Biochemist: The target is an ArsR-type helix-turn-helix domain protein from the Terrabacteria group: MDTDTGYIAAGELLKALAAPLRIGIVTELAAGPRCVHELVDALGAPQPLISQHLRVLRGANVVHGARRGREIAYSLTDDHIARIVADAVSHATEGSSHPARVGS

The starting binder is an antibody Fv: VH: QVQLQQSGPRLVRPSQTLSLTCAISGDSIDADGATNSWIRQSPSRGLEWLGRTYYDRKRNNDYAVSVKSRITVNPDTSRNQFTLQLNSVTPEDTALYYCARYEWGEDKDEETKYYWGQGTLVTVSS VL: QSALTQPASVSGSPGQSITISCTGTSSDVGYGGFVSWYQQHPDKAPKVLLYEDSKRASGVSSRFSGSKSGNTASLTISGLQAEDQADYHCSSFLGSGYVVFGGGTKLTVL

Folding the sequences together gives this model.
Amino acid sequence: MDTDTGYIAAGELLKALAAPLRIGIVTELAAGPRCVHELVDALGAPQPLISQHLRVLRGANVVHGARRGREIAYSLTDDHIARIVADAVSHATEGSSHPARVGS
Amino acid sequence: QVQLQQSGPRLVRPSQTLSLTCAISGDSIDADGATNSWIRQSPSRGLEWLGRTYYDRKRNNDYAVSVKSRITVNPDTSRNQFTLQLNSVTPEDTALYYCARYEWGEDKDEETKYYWGQGTLVTVSS
Amino acid sequence: QSALTQPASVSGSPGQSITISCTGTSSDVGYGGFVSWYQQHPDKAPKVLLYEDSKRASGVSSRFSGSKSGNTASLTISGLQAEDQADYHCSSFLGSGYVVFGGGTKLTVL
Repeated sequence: MDTDTGYIAAGELLKALAAPLRIGIVTELAAGPRCVHELVDALGAPQPLISQHLRVLRGANVVHGARRGREIAYSLTDDHIARIVADAVSHATEGSSHPARVGS
Repeated sequence: QVQLQQSGPRLVRPSQTLSLTCAISGDSIDADGATNSWIRQSPSRGLEWLGRTYYDRKRNNDYAVSVKSRITVNPDTSRNQFTLQLNSVTPEDTALYYCARYEWGEDKDEETKYYWGQGTLVTVSS
Repeated sequence: QSALTQPASVSGSPGQSITISCTGTSSDVGYGGFVSWYQQHPDKAPKVLLYEDSKRASGVSSRFSGSKSGNTASLTISGLQAEDQADYHCSSFLGSGYVVFGGGTKLTVL
């Protein structure tokens, strides 16, 4: 039989978040709405790539866009997504608290 | 409809510069959401992305690491075309060269579109 | 050089289904990349079939479908027809901004 629909939905959400640039996009949008150019500047990635990741996030209902003139302003659909991403980043960086300089 | 038409010489001597042109009809080279690329194909290496040019607040060019020291992609917006220049060619640069254009929209229902030129077989030989 | 691994050839009979794999790493096929699939008949430019892993381009038959699991993307062609005989290429638009291609797969329909 099929798995729990809640687990399937959570799995799809986690798939949509499972890319470094998409983590970065969600983190930037947690601080407020951004247009694609602001995300390009903040994340240092080419506009075509940022835009393609935004399409994935929009398709998964993680972000929504509202047209403002010639631009689209992107926002998170839910603050819970911001907390999920923040916790994932925090957990993944535990044990990196040592103030050590890496040679090279 | 958007169409890409290639032109340029088919024979280039080693150490010279390979130069190809791609003319775009049906839309502006710098339309929002458009990028324009050069890709080559050889039996030994298959398809190989070489680089792209696009305009986003400024001219942006990205080049594959393997050719970065030798390649330039030059837009000519007044003629709605862009060129590939590959310096210091060797026989390893013999390939079928394509220009390509990738278009995407920010509207959630808009389809991503891909266009390819017809291809130009360039031979690098003495 | 090809960063993505495809089988060199596959074959099938009319009416059968076949699957072509495209294997890379987490940074190109997995987490960081958008996979596209192209069909190329002899002496023709490639034609996009699928983009963003599984979305069909306009005018492409629903017999073509795409999926991705782990570091492997797959193109499935159902109900094989003679005109499906062609070369098939995968590509990925990487998190680094570069584009890489697989080595290509020759499909023969018998």

Where do they meet?

Structural biologist: Mostly along the target's helices, around His37 and Asp41 and from Gln47 to Arg58. All structures and outcomes here are computed predictions, not measurements. Numbering is sequential along each chain; binder residues carry VH or VL, and the rest belong to the target.

Biochemist: Each step is compared with the baseline, the best design so far. What happens with VH R57K?

Structural biologist: VH Arg57, in CDR-H2, rests against His37 and forms a salt bridge with Asp41. The edit is predicted to impair binding. Lysine still touches His37 but pairs with Glu71 instead, which suggests that positive charge alone cannot replace arginine's link to Asp41.

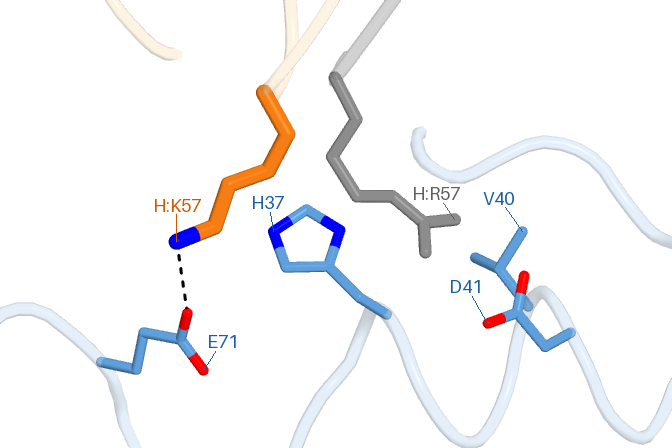
VH R57K, with the old side chain gray, the new one orange, and target His37, Val40, Asp41 and Glu71 blue. Only one of the repeated predictions is pictured each time, with dashes for its possible hydrogen bonds; the discussion ignores those that don't recur across predictions.

Biochemist: And VH W104L, in CDR-H3?

Structural biologist: The tryptophan lies against Gln47 and Ser51. Leucine is expected to enhance affinity and joins the baseline. It contacts Ser51, Gln52 and Arg55, while VL Glu52 gains a hydrogen bond to Gln52. The smaller side chain probably fits better along this helix, where even polar residues offer aliphatic stems for packing.

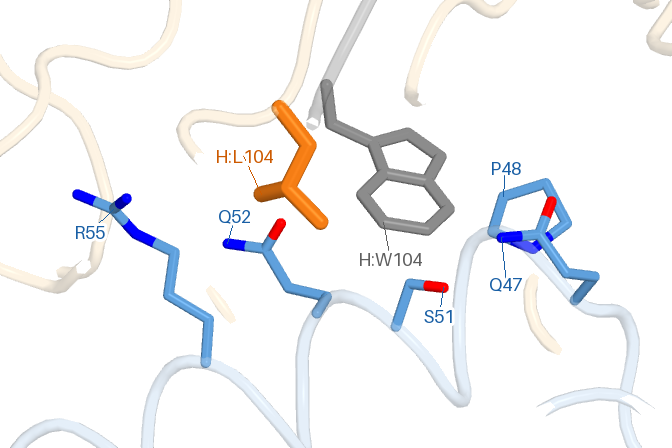
VH W104L beside target Gln47, Ser51, Gln52 and Arg55.

Biochemist: What about VH R59W?

Structural biologist: This CDR-H2 arginine has no consistent contact with the target. Tryptophan is predicted to be beneficial, so the baseline becomes VH R59W/W104L. It makes no steady contact either, so the interface doesn't explain the gain; an effect on loop shape is one possibility.

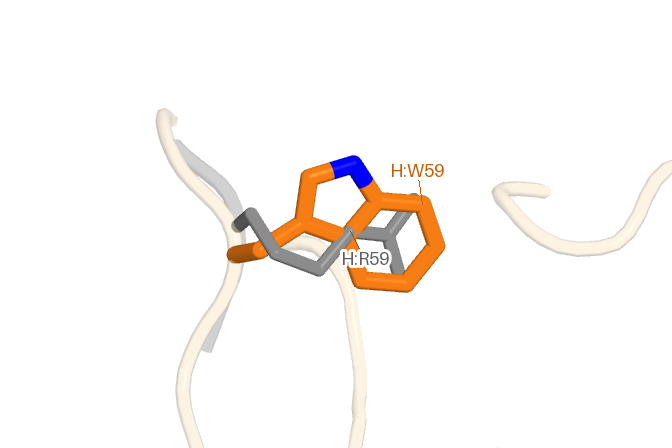
VH R59W, with no target residue near enough to show.

Biochemist: What does VH R57P do on that baseline?

Structural biologist: It replaces the arginine that engages His37 and Asp41, and is predicted to be deleterious. Proline only grazes His37 and cannot form the salt bridge. That loss is the likely cost, perhaps compounded by a constrained backbone.

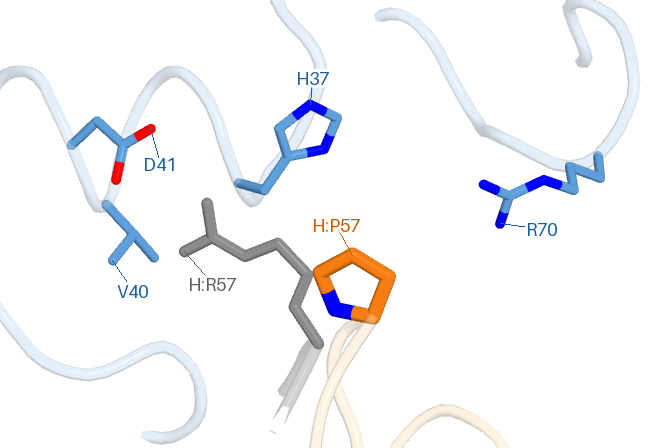
VH R57P near target His37, Val40, Asp41 and Arg70.

Biochemist: How about VH E110Y?

Structural biologist: VH Glu110, in CDR-H3, has a backbone hydrogen bond with Arg55. Tyrosine is expected to reduce affinity. Yet that bond survives, VH Thr112 adds another to Arg55, and VH Glu106 touches Ile72. The contacts give no clear reason, though removing negative charge near the target's arginines could matter.

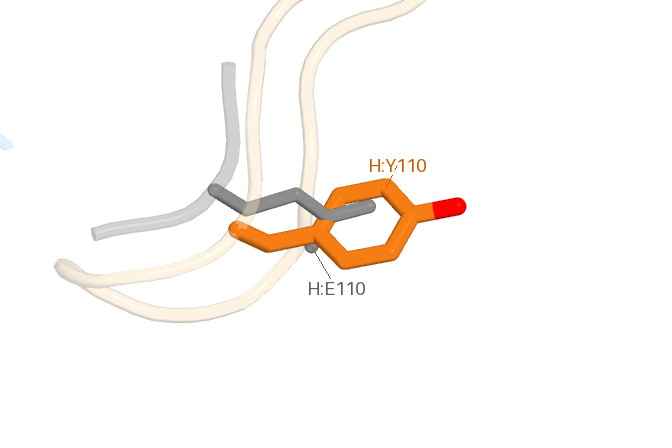
VH E110Y, with no target residue close enough to draw.

Biochemist: What comes of VH Y54I?

Structural biologist: VH Tyr54, in CDR-H2, sits against Pro48. Isoleucine is predicted to impair binding severely. The variant cannot be placed reliably on the target, so its contacts are unknown. Aromatic rings stack well on proline, and a branched aliphatic group may be a poor substitute.

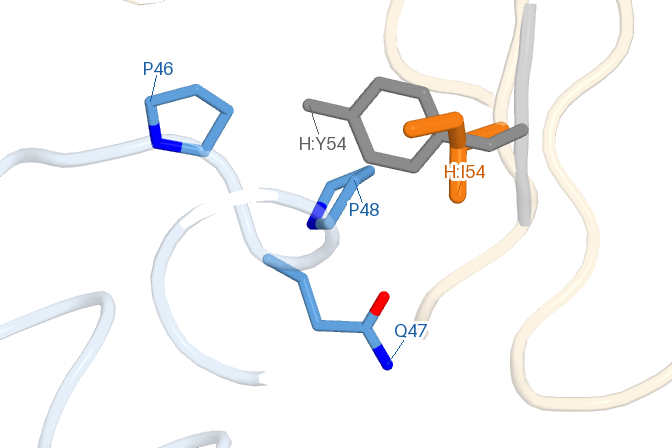
VH Y54I, laid onto the earlier design's pose, with target Pro46, Gln47 and Pro48.

Biochemist: And a different ring there, VH Y54W?

Structural biologist: Again the edit replaces the tyrosine on Pro48. It is predicted to be deleterious, though less so than isoleucine. Tryptophan keeps Pro48 and adds packing and a hydrogen bond with Gln47, but VL Glu52 loses Gln52 and VL Phe93 trades Pro48 for Gln52. The larger ring seems to unsettle neighbouring contacts.

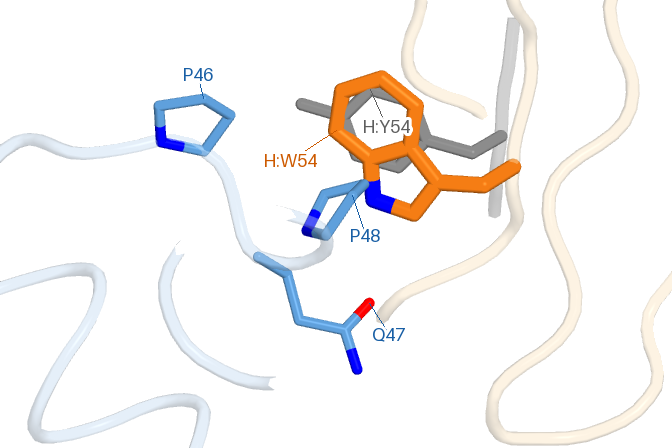
VH Y54W beside target Pro46, Gln47 and Pro48.

Biochemist: In the other chain, what does VL F34N do?

Structural biologist: This CDR-L1 phenylalanine covers Gln52, His53 and Val56. Asparagine is expected to reduce affinity. It holds no stable contact, and new polar links elsewhere, including a salt bridge from VH Asp107 to Arg58, apparently cannot make up for the ring's broad packing surface.

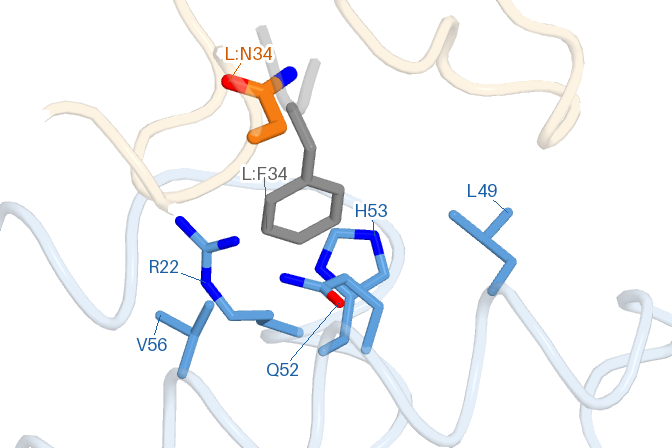
VL F34N with target Arg22, Leu49, Gln52, His53 and Val56.

Biochemist: And VL S96K, in CDR-L3?

Structural biologist: The serine just brushes Leu49. This step is predicted to impair binding. Lysine only skims Pro46 and Leu49, while VL Phe93 shifts from Pro48 to Gln52 and VL Glu52 loses its packing against Gln52. A long, charged chain may be ill suited to this nonpolar edge.

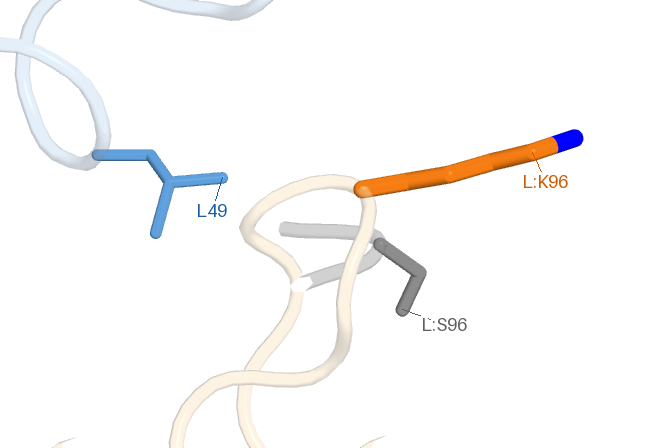
VL S96K near target Leu49.

Biochemist: VH L104I swaps one isomer for another. How does it fare?

Structural biologist: The leucine spans Ser51, Gln52 and Arg55. Isoleucine is predicted to be deleterious, so leucine stays. The new side chain retains Gln52 and Arg55 but loses Ser51. Branching nearer the backbone probably fits less well, implying that shape matters beyond hydrophobicity.

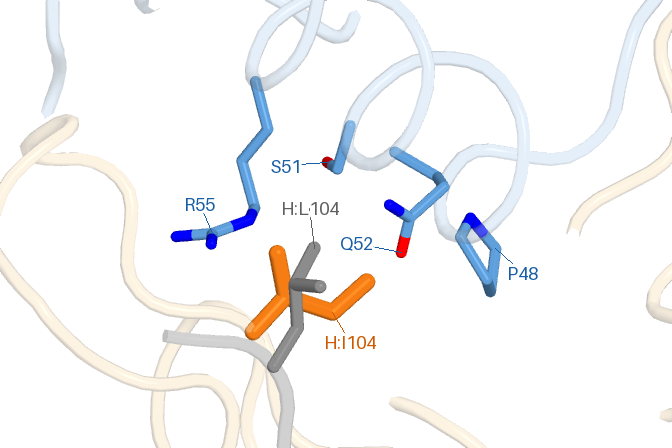
VH L104I with target Pro48, Ser51, Gln52 and Arg55.

Biochemist: What about VH Y54G?

Structural biologist: That removes the side chain lying on Pro48, and is expected to reduce affinity greatly. Glycine makes no lasting contact. VH Arg52 now meets Pro48, and VH Arg57 gives up its Asp41 salt bridge while gaining other contacts. The tyrosine ring may therefore help position the whole loop.

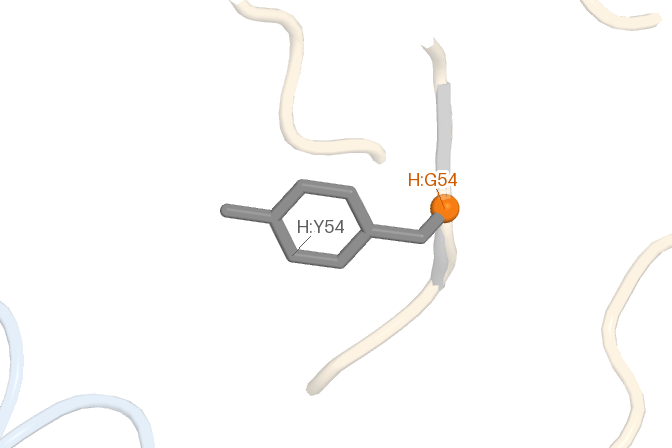
VH Y54G, with the old binder laid onto the new pose and no target residue near enough to draw.

Biochemist: And VL Y31I?

Structural biologist: This CDR-L1 tyrosine leans on Pro20. The edit is predicted to be neutral and is not carried forward. Isoleucine touches Ala19 instead, so one small hydrophobic contact seems to stand in for another.

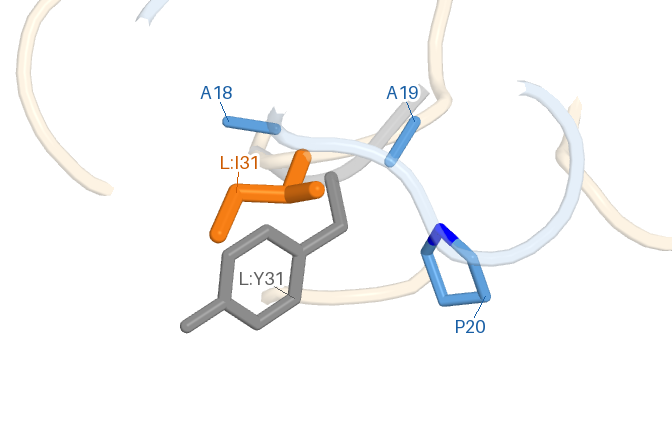
VL Y31I beside target Ala18, Ala19 and Pro20.

Biochemist: What does VH R57N give?

Structural biologist: Here an amide replaces the arginine on His37 and Asp41. It is predicted to impair binding. Asparagine keeps His37 but not the salt bridge. Lysine, proline and asparagine all lose Asp41, which points to that pairing as arginine's advantage.

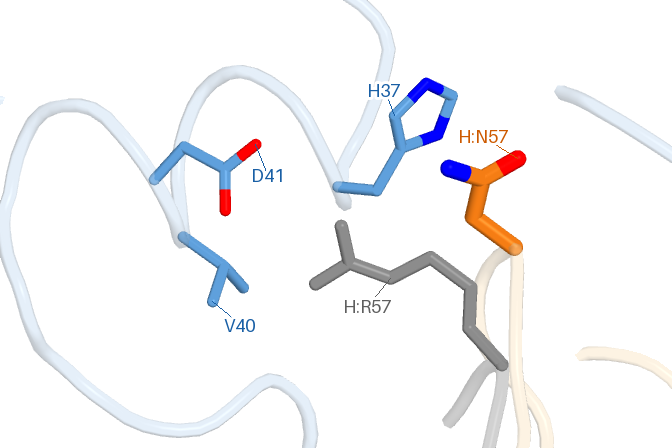
VH R57N near target His37, Val40 and Asp41.

Biochemist: How about VL L94T?

Structural biologist: This CDR-L3 leucine makes only glancing contact with Leu49. Threonine is predicted to improve binding and enters the baseline. Its own contact is just as marginal, but neighbouring VL Phe93 gains packing against Gln52. The benefit may be indirect, although that contact also appears in variants that fare worse, so it isn't a full explanation.

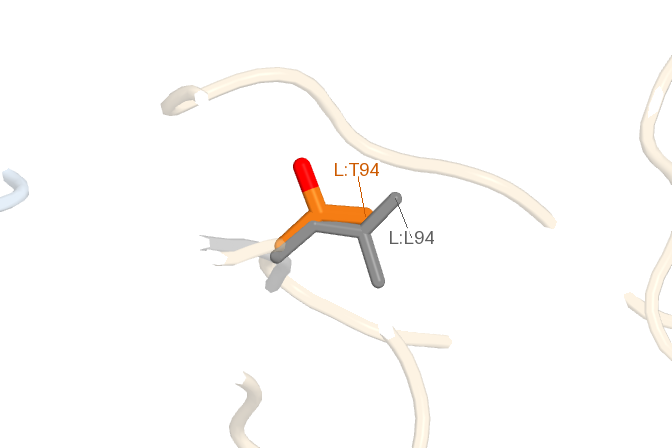
VL L94T, with no target residue close enough to show.

Biochemist: And VH R52L?

Structural biologist: VH Arg52, in CDR-H2, lightly touches Pro46 and Pro48. Leucine is expected to reduce affinity. It has no steady hold on the target, and VL Phe93 loses Gln52. The arginine may support the surrounding interface more than its faint contacts suggest.

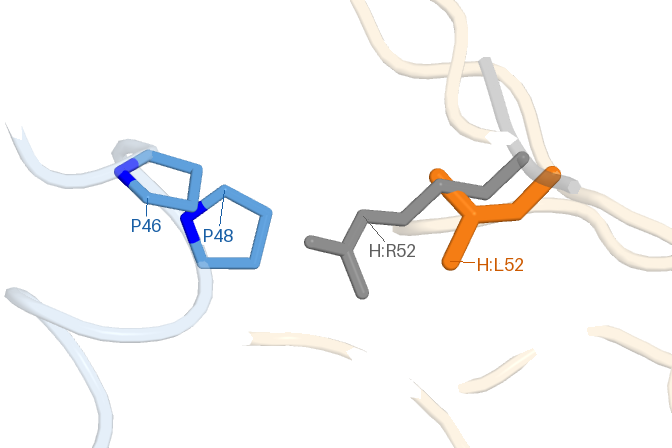
VH R52L near target Pro46 and Pro48.

Biochemist: What happens with VH Y102F?

Structural biologist: This CDR-H3 tyrosine hydrogen-bonds to Gln52. Removing its hydroxyl is predicted to be neutral, and the baseline keeps tyrosine. Phenylalanine loses the contact, while VH Thr35 picks up Pro48. The bond may be worth little, or the new packing may offset it.

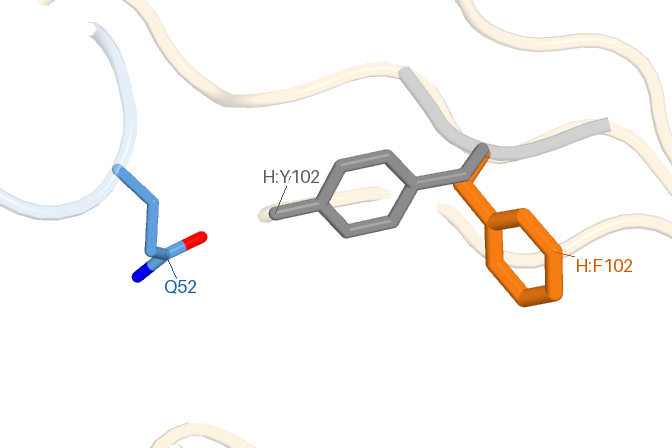
VH Y102F beside target Gln52.

Biochemist: And VH E110D?

Structural biologist: It shortens the glutamate that has the backbone bond with Arg55. The step is expected to leave affinity about unchanged, so glutamate remains. Aspartate preserves both bond and charge. Since tyrosine preserves only the bond, the negative charge is plausibly what the side chain contributes.

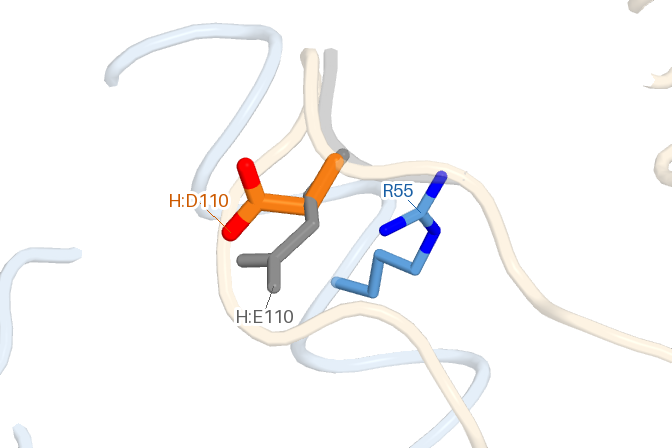
VH E110D near target Arg55.

Biochemist: Which design comes out best?

Structural biologist: The one carrying VH R59W/W104L and VL L94T, which together are predicted to improve binding greatly over the start, with a confidently modelled interface: VH: QVQLQQSGPRLVRPSQTLSLTCAISGDSIDADGATNSWIRQSPSRGLEWLGRTYYDRKWNNDYAVSVKSRITVNPDTSRNQFTLQLNSVTPEDTALYYCARYELGEDKDEETKYYWGQGTLVTVSS VL: QSALTQPASVSGSPGQSITISCTGTSSDVGYGGFVSWYQQHPDKAPKVLLYEDSKRASGVSSRFSGSKSGNTASLTISGLQAEDQADYHCSSFTGSGYVVFGGGTKLTVL

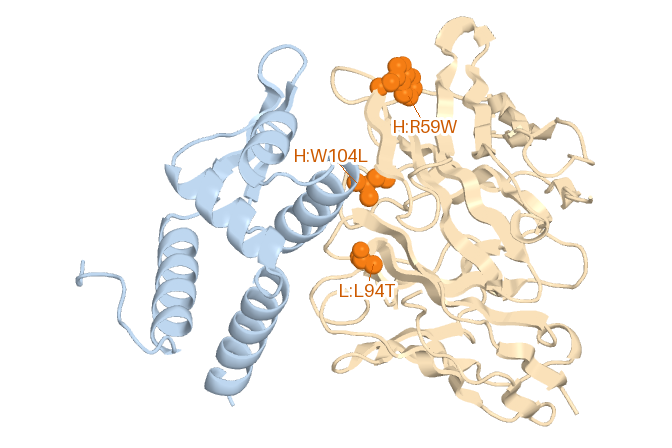
The final complex, with the target pale blue, the binder pale orange, and side chains that differ from the start as orange spheres.

Biochemist: So what does this target want from a binder?

Structural biologist: The predictions favor well-fitted packing along the helix from Pro48 to Val56: VH Tyr54 on Pro48, VH Leu104 across Ser51, Gln52 and Arg55, and VL Phe34 over Gln52, His53 and Val56. Around that core they favor VH Arg57 paired with Asp41, arginine at VH 52, and an acidic residue at VH 110. VL Glu52 pairs with Arg55 and VL Phe93 covers Pro48, Leu49 and Gln52, though no edit tests either. VH Trp59 and VL Thr94 are favored for unclear reasons, while VL 31 tolerates isoleucine and VH 102 phenylalanine.

Above all, the predictions argue against losing the ring at VH 54. They also disfavor enlarging it, putting tryptophan or isoleucine at VH 104, giving up the Asp41 salt bridge, replacing VL Phe34 with a small polar residue, and placing lysine at VL 96.